The binder, a nanobody, covered a surface of a bacterial response regulator that spanned a short strand, the loop leading into it and the neighbouring helices. Computation, rather than measurement, supplied every structure and every judgement of whether binding rose, fell or held steady.

Target: MPKNIMIIDDEEDIRTYLMAVLEDNGFQTCTPAPEENVMDALQREQPDLVLLDIMMPQRSGISIFRDLRNTAEIEHVPVALISGIEKATGFFDGEIMPLLEGTDLTPPDGFIEKPIRIGQLLAVVEKILETKGEKGEFSD

Starting nanobody: QVQLQESGGGLVQPGGSLRLSCAASGSLIDNYVVGWYRQPPGKQREWVATIFLADSTNYADSVKGRFAISRDNAKNTVYLQMNDLKPEDTAVYYCNARRGRVESWGQGTQVTVSS

Co-folded model of the target and the binder:
Amino acid sequence: MPKNIMIIDDEEDIRTYLMAVLEDNGFQTCTPAPEENVMDALQREQPDLVLLDIMMPQRSGISIFRDLRNTAEIEHVPVALISGIEKATGFFDGEIMPLLEGTDLTPPDGFIEKPIRIGQLLAVVEKILETKGEKGEFSD
Amino acid sequence: QVQLQESGGGLVQPGGSLRLSCAASGSLIDNYVVGWYRQPPGKQREWVATIFLADSTNYADSVKGRFAISRDNAKNTVYLQMNDLKPEDTAVYYCNARRGRVESWGQGTQVTVSS
Repeated sequence: MPKNIMIIDDEEDIRTYLMAVLEDNGFQTCTPAPEENVMDALQREQPDLVLLDIMMPQRSGISIFRDLRNTAEIEHVPVALISGIEKATGFFDGEIMPLLEGTDLTPPDGFIEKPIRIGQLLAVVEKILETKGEKGEFSD
Repeated sequence: QVQLQESGGGLVQPGGSLRLSCAASGSLIDNYVVGWYRQPPGKQREWVATIFLADSTNYADSVKGRFAISRDNAKNTVYLQMNDLKPEDTAVYYCNARRGRVESWGQGTQVTVSS
């Protein structure tokens, strides 16, 4: 079965680009519907991996990550964070782990910096899915 | 379950360099998100650097440009190269490996930067 990858990014051009690249490489993709609550989309779609932009102007990507990790049905879903806005020198160059400090949350599995290069994107996605796909053998 | 052992700490003068090692056994370190943390004297443990799956990295602002985290899968080891060391870098350094909810910590290695 093709793995289903949810893309959470406010920029339509980025979403379209990522969907095209991933689908060309044998993955299925999904994204929350316009105006849809992201947590509802996550619970409905049950993706195998989430690509989450942390610097969305209209929504806090870190807040979404925190909510995901605090929701029992989906807290295990692998997440790769995508760094913020690359071109305006407003790039989020900050510390990811302190934003999660003071919580008992499982950290993100991957991290992709903009501008998103196809090679890095596929390497991160494939490694995360390979690691997650081992059922019950992780207890060694 | 992965077991972690830190090494490479020691006493160094300001401006000096050290390379910390986090040697893994019992599992392949390539399958873990690995972080370095440090606990300065009398302070809470703080995050230093992380190497994610497929080897992307992120660093605390206080160490950017001075520290570099890397992974050598052939030796099943993660490194922290620390350059231009400062007295405020003095701490016990710990490595942490996480795969989903499975987490392992090393026992730590002391780094002391003193003039």

Residues are numbered sequentially along each chain, not by an antibody scheme.

## Variant 1: R101→L and E103→K

In the binder's CDR3, R101 formed a salt bridge with target E75, while E103 had no lasting partner. Applied to the starting design, R101→L and E103→K favored predicted binding and were kept. L101 made no steady contact, but K103 paired with target D104, and CDR3 gained hydrogen bonds in a shifted pose. The charge reversal may have suited this acidic loop, although neither substitution was tested alone.

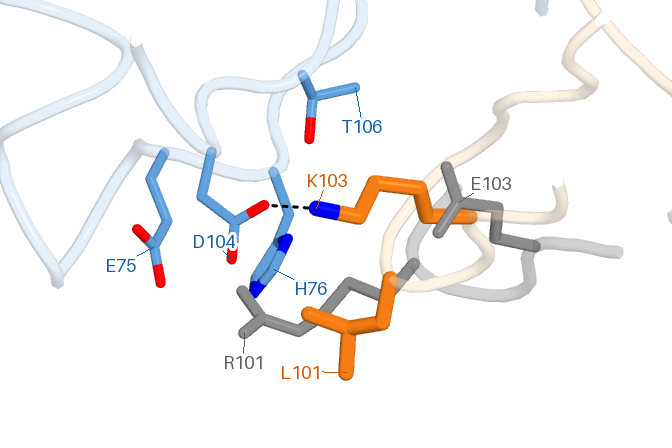
R101→L and E103→K near target E75, H76, D104 and T106, with old side chains gray, new ones orange and target residues blue. In every panel, a dashed line is a polar contact in that particular model; a bond that most other predictions lack is treated as absent in the text.

## Variant 2: D30→E

Binder D30, in CDR1, formed a salt bridge with target K127. When D30→E was introduced, the prediction was looser binding. The bridge survived but the nanobody shifted, suggesting that the longer side chain kept its partner at a cost elsewhere.

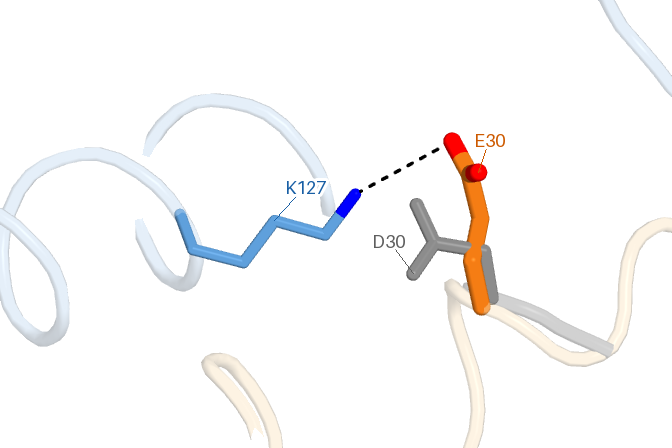
D30→E beside target K127.

## Variant 3: R98→N and G100→N

In CDR3, binder R98 hydrogen-bonded to the target backbone at D104 and L105 and lay against P107; the backbone of binder G100 bonded to target T106. Binding was evaluated for R98→N with G100→N, which helped in the prediction, and both were carried forward. N98 retained only the P107 contact, and N100 scarcely reached the target. The benefit may have been indirect, since binder N31 regained a hydrogen bond to target K127, and binder L53 and R99 engaged target T131.

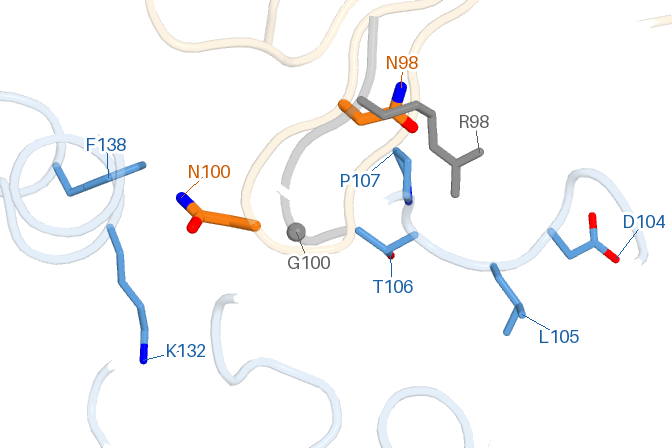
R98→N and G100→N with target D104, L105, T106, P107, K132 and F138.

## Variant 4: T50→S and L53→I

In CDR2, binder T50 grazed target M97, while L53 shared a backbone hydrogen bond with target D109 and rested against I128 and T131. Applied to the best design so far, T50→S and L53→I strongly disfavored predicted binding. I53 kept the backbone bond but traded target T131 for K127, which lost its bond to binder N31. Branching nearer the backbone may have fitted poorly, though S50 could also have contributed.

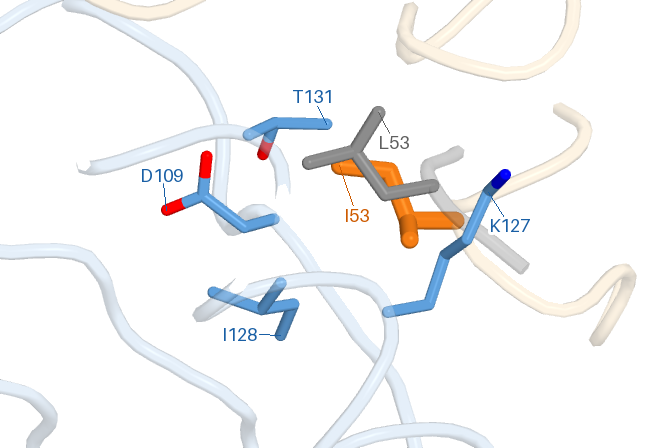
L53→I among target D109, K127, I128 and T131.

## Variant 5: L28→F

Binder L28, in CDR1, had no stable contact with the target. With L28→F introduced, predicted binding held steady, and leucine was retained. The ring reached target F138, but this contact near the chain's end apparently added little.

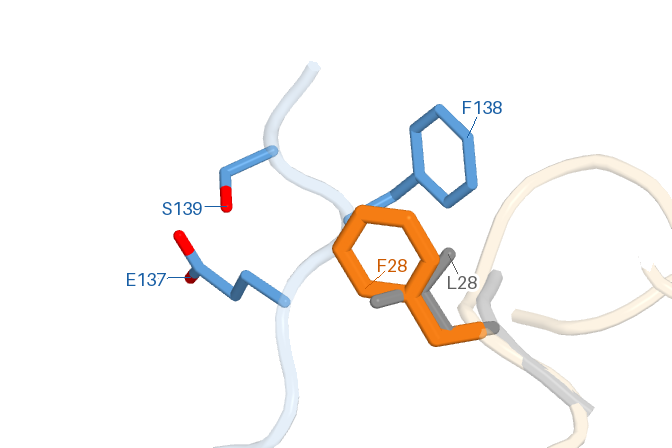
L28→F near target E137, F138 and S139.

## Variant 6: T50→V and L101→A

Binder T50 brushed target M97, and L101 by now lay against target E75, H76 and T106. Binding was computed for T50→V with L101→A, which hurt it. The pose moved, leaving V50 without a steady partner and A101 only just reaching the target loops. Lost packing was a plausible cause, at either position.

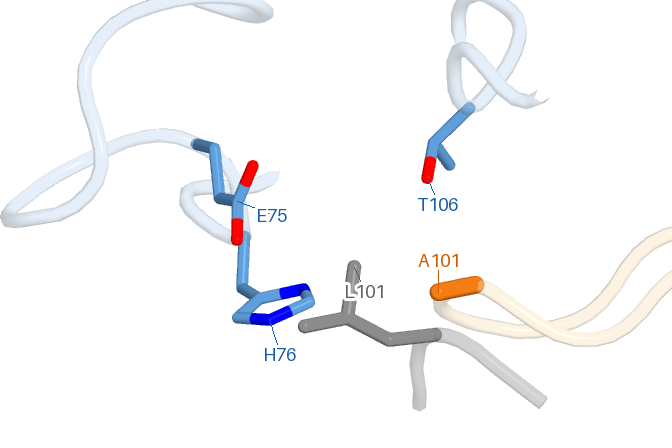
L101→A beside target E75, H76 and T106.

## Variant 7: L53→F

Binder L53 sat against target D109, I128 and T131. Applied alone, L53→F strongly disfavored modelled binding. Phenylalanine kept those contacts and added target K127, but binder R99 lost its hydrogen bond to target T131, and binder L101 left target T106. The ring was probably too bulky to fit without disturbing CDR3.

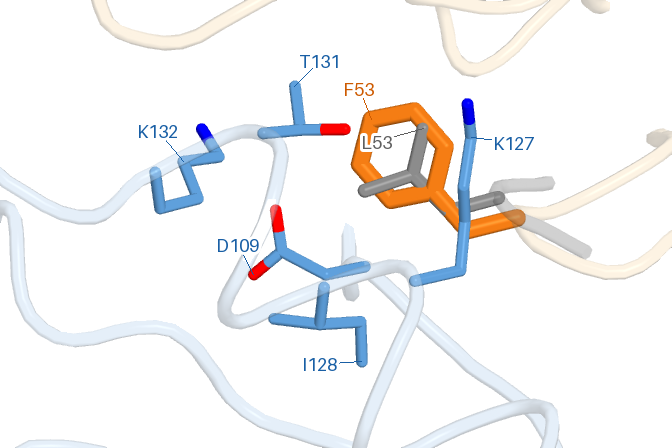
L53→F among target D109, K127, I128, T131 and K132.

## Variant 8: L101→Y

Binder L101 touched target E75, H76 and T106. Introducing L101→Y gave looser predicted binding. Tyrosine held only H76, and although binder N100 gained hydrogen bonds, the rigid ring seemed to fit these loops less well than leucine.

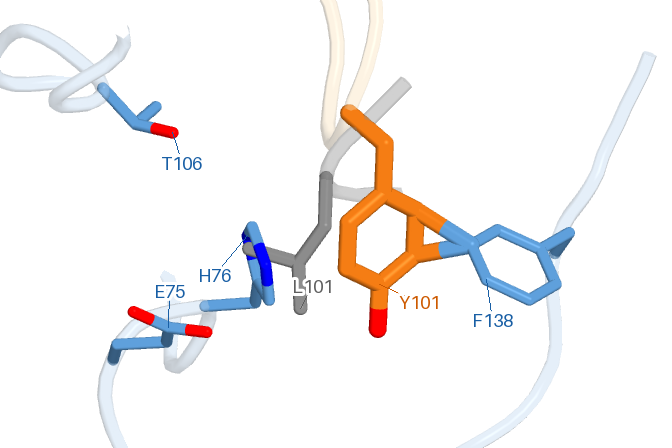
L101→Y with target E75, H76, T106 and F138.

## Variant 9: A54→V and S56→D

In CDR2, binder A54 faced target V124 and K127, while S56 hydrogen-bonded to the backbone of target F111. Binding was evaluated for A54→V with S56→D, which hurt it greatly in the prediction. V54 added target A123, D56 exchanged the backbone bond for a salt bridge with target K87, and the pose shifted. Crowding at the helix or the lost hydrogen bond could have outweighed the new charge pair.

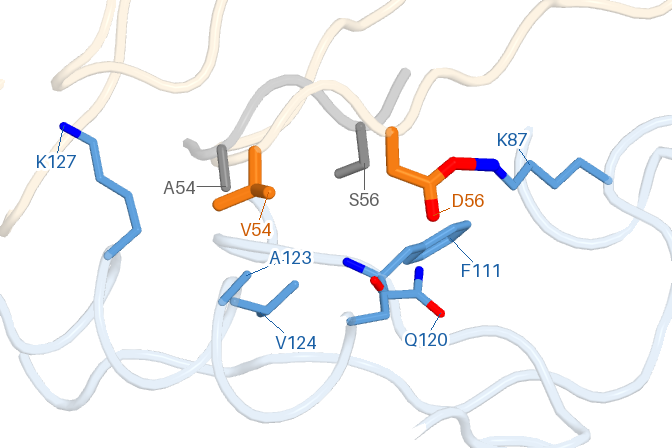
A54→V and S56→D with target K87, F111, A123, V124 and K127.

## Variant 10: N31→S and Y59→K

Binder N31, in CDR1, hydrogen-bonded to target K127 and touched T131; binder Y59, in CDR2, skimmed target E95. Applied together, N31→S and Y59→K disfavored predicted binding. S31 kept only the T131 contact, and K59 found no partner. Serine was perhaps too short to reach K127, though its effect was not isolated.

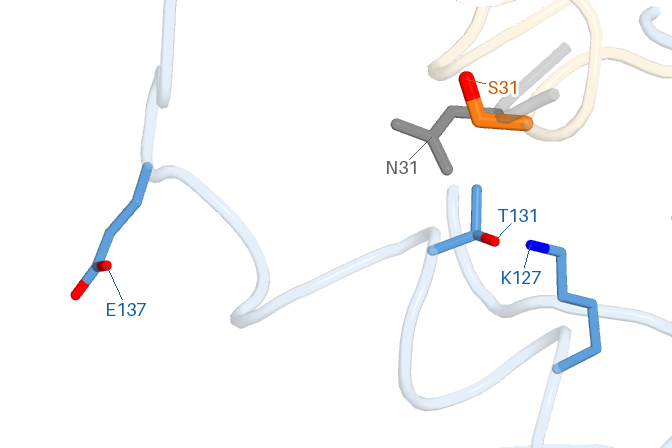
N31→S near target K127, T131 and E137.

## Variant 11: N31→D and R99→Y

Binder N31 bonded to target K127, while binder R99 bonded to the backbone of target T131 and leaned on F138. When N31→D and R99→Y were introduced, much looser binding was predicted. D31 formed a salt bridge with K127, and Y99 kept the backbone bond but lost F138. These modest changes did not explain so large a decline.

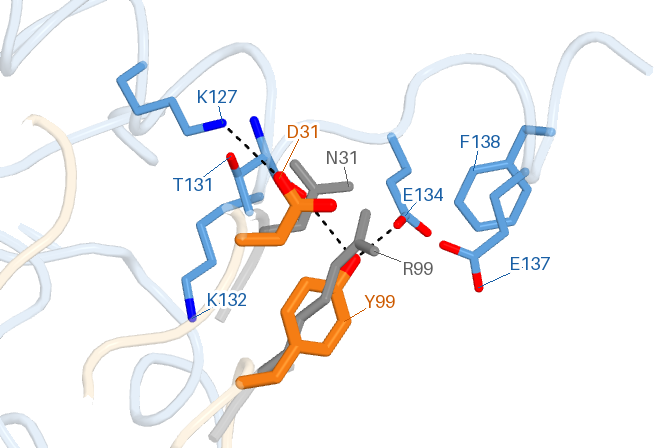
N31→D and R99→Y with target K127, T131, K132 and F138.

## Variant 12: N58→L

Binder N58, in CDR2, hydrogen-bonded to the target backbone at G94 and I96. Binding was computed for N58→L, which helped it, and the substitution joined the best design so far. Leucine nestled among target I85, A88, F92 and F111, while binder Y37, W47 and T50 gained contacts nearby. Covering this hydrophobic patch probably more than repaid the lost hydrogen bonds.

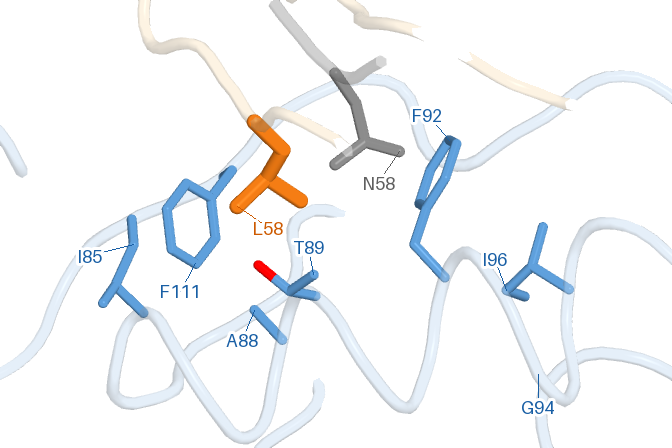
N58→L with target I85, A88, F92, G94, I96 and F111.

## Variant 13: S56→L and L58→H

Binder S56 bonded to the backbone of target F111, and binder L58 occupied the hydrophobic patch. Applied to the best design so far, S56→L and L58→H strongly disfavored predicted binding. In a shifted pose, L56 touched target F111 and E113 without the hydrogen bond, and H58 lost target I85, A88 and F92. Removing a hydroxyl and placing a polar ring at a nonpolar site could each have been costly.

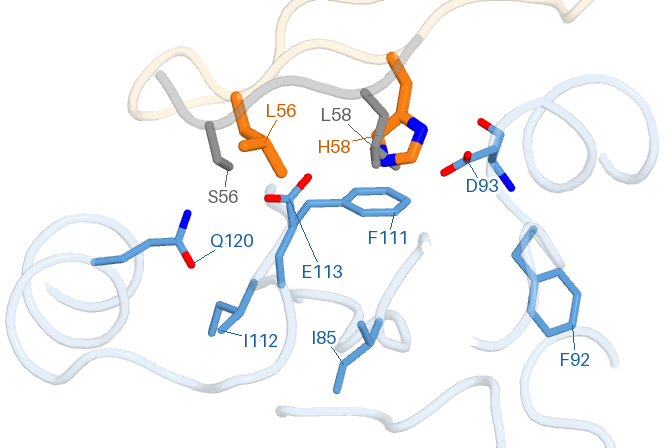
S56→L and L58→H with target I85, F92, D93, F111 and E113.

## Variant 14: A54→L and L58→F

Binder A54 met target V124 and K127, while L58 met target I85, A88, F92 and F111. Introducing A54→L and L58→F gave far looser predicted binding. L54 added target A123, and F58 traded target I85 and A88 for D93 and M97 as the nanobody moved. One or both side chains were probably too large.

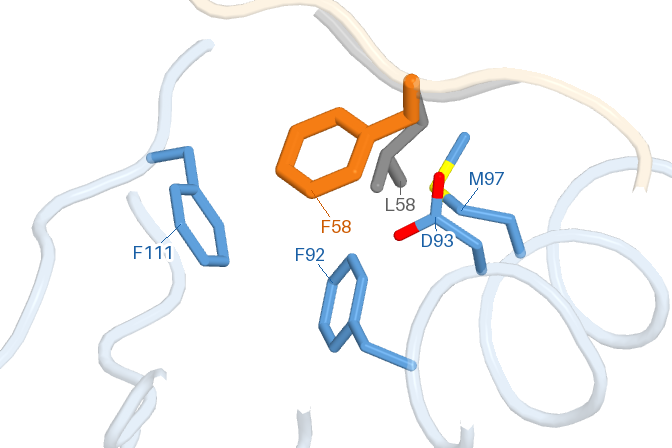
L58→F near target F92, D93, M97 and F111, with the old binder laid onto the new pose.

## Variant 15: A54→Q and L58→F

Binder A54 and L58 again started against the target's helix and hydrophobic patch, respectively. Binding was evaluated for A54→Q with L58→F, which was predicted to hurt it severely. The pose shifted, Q54 touched only target V124, and F58 again missed target I85 and A88. A polar residue at binder position 54 thus offered no rescue, consistent with excess bulk at either site.

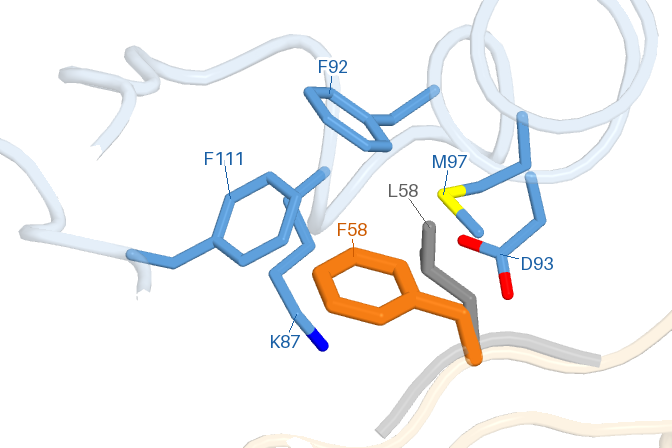
L58→F near target K87, F92, D93, M97 and F111, with the old binder superimposed on the new pose.

## Variant 16: A54→L and L58→Y

Binder A54 lay against target V124 and K127, and binder L58 covered the patch beside target F111. Applied together, A54→L and L58→Y strongly disfavored modelled binding. Y58 hydrogen-bonded to target E113 but lost I85 and A88, and binder L53 lost its backbone bond to target D109. The larger residues may have eased CDR2 away from the strand.

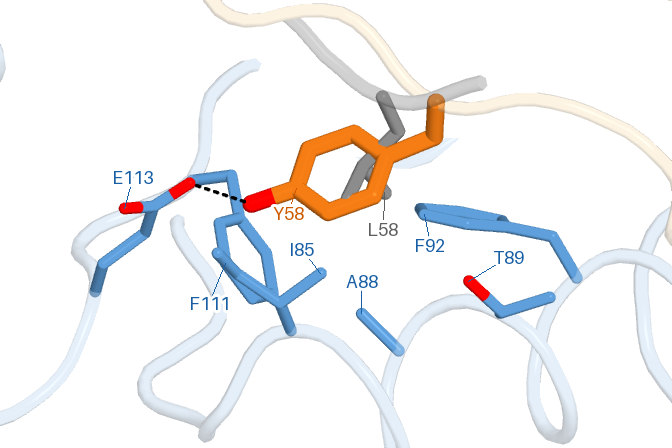
L58→Y with target I85, A88, F92, F111 and E113.

## Variant 17: S27→N and R99→I

Binder S27, in CDR1, lightly touched target E137 and F138, while binder R99 bonded to the backbone of target T131. With S27→N and R99→I introduced, the prediction was much looser binding. Neither new residue held a steady contact, and the pose shifted. Losing the arginine's hold on the helix seemed the likelier cause, though the pair was not separated.

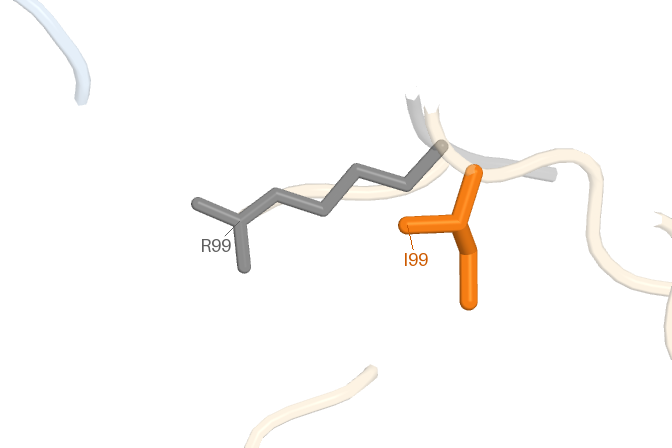
R99→I, with the old binder laid onto the new pose and no target residue close enough to draw.

## The best design and the target's preferences

Variant 12 was the best overall, with far better predicted binding than the start. It carried N58→L, R98→N, G100→N, R101→L and E103→K.

Final nanobody: QVQLQESGGGLVQPGGSLRLSCAASGSLIDNYVVGWYRQPPGKQREWVATIFLADSTLYADSVKGRFAISRDNAKNTVYLQMNDLKPEDTAVYYCNANRNLVKSWGQGTQVTVSS

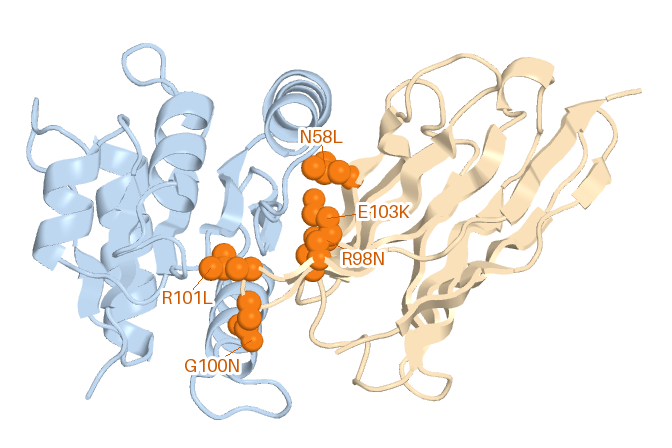
The final complex, with the target pale blue, the binder pale orange and side chains that differ from the start as orange spheres.

The predictions favored an interface built around a closely fitting CDR2. Binder F52 covered the target from P108 to F111, L53 bonded to the backbone of target D109, and the small, polar S56 bonded to that of target F111. Binder A54 sat against the helix at target V124, while L58 supplied a medium-sized aliphatic side chain for target I85, A88, F92 and F111.

Around this core, the predictions favored binder D30 and N31 as short polar partners for target K127, binder R99 against target T131, and leucine over tyrosine at binder position 101. Binder N98, N100 and K103 were supported only as members of pairs.

The changes to avoid, by these predictions, were a longer acid at binder position 30 and aromatic rings at 53 or 101. Paired substitutions also argued, less directly, against enlarging 54, replacing S56 or R99, and putting a ring at 58. A new salt bridge or hydrogen bond was no guarantee of better predicted binding when the existing fit was disturbed.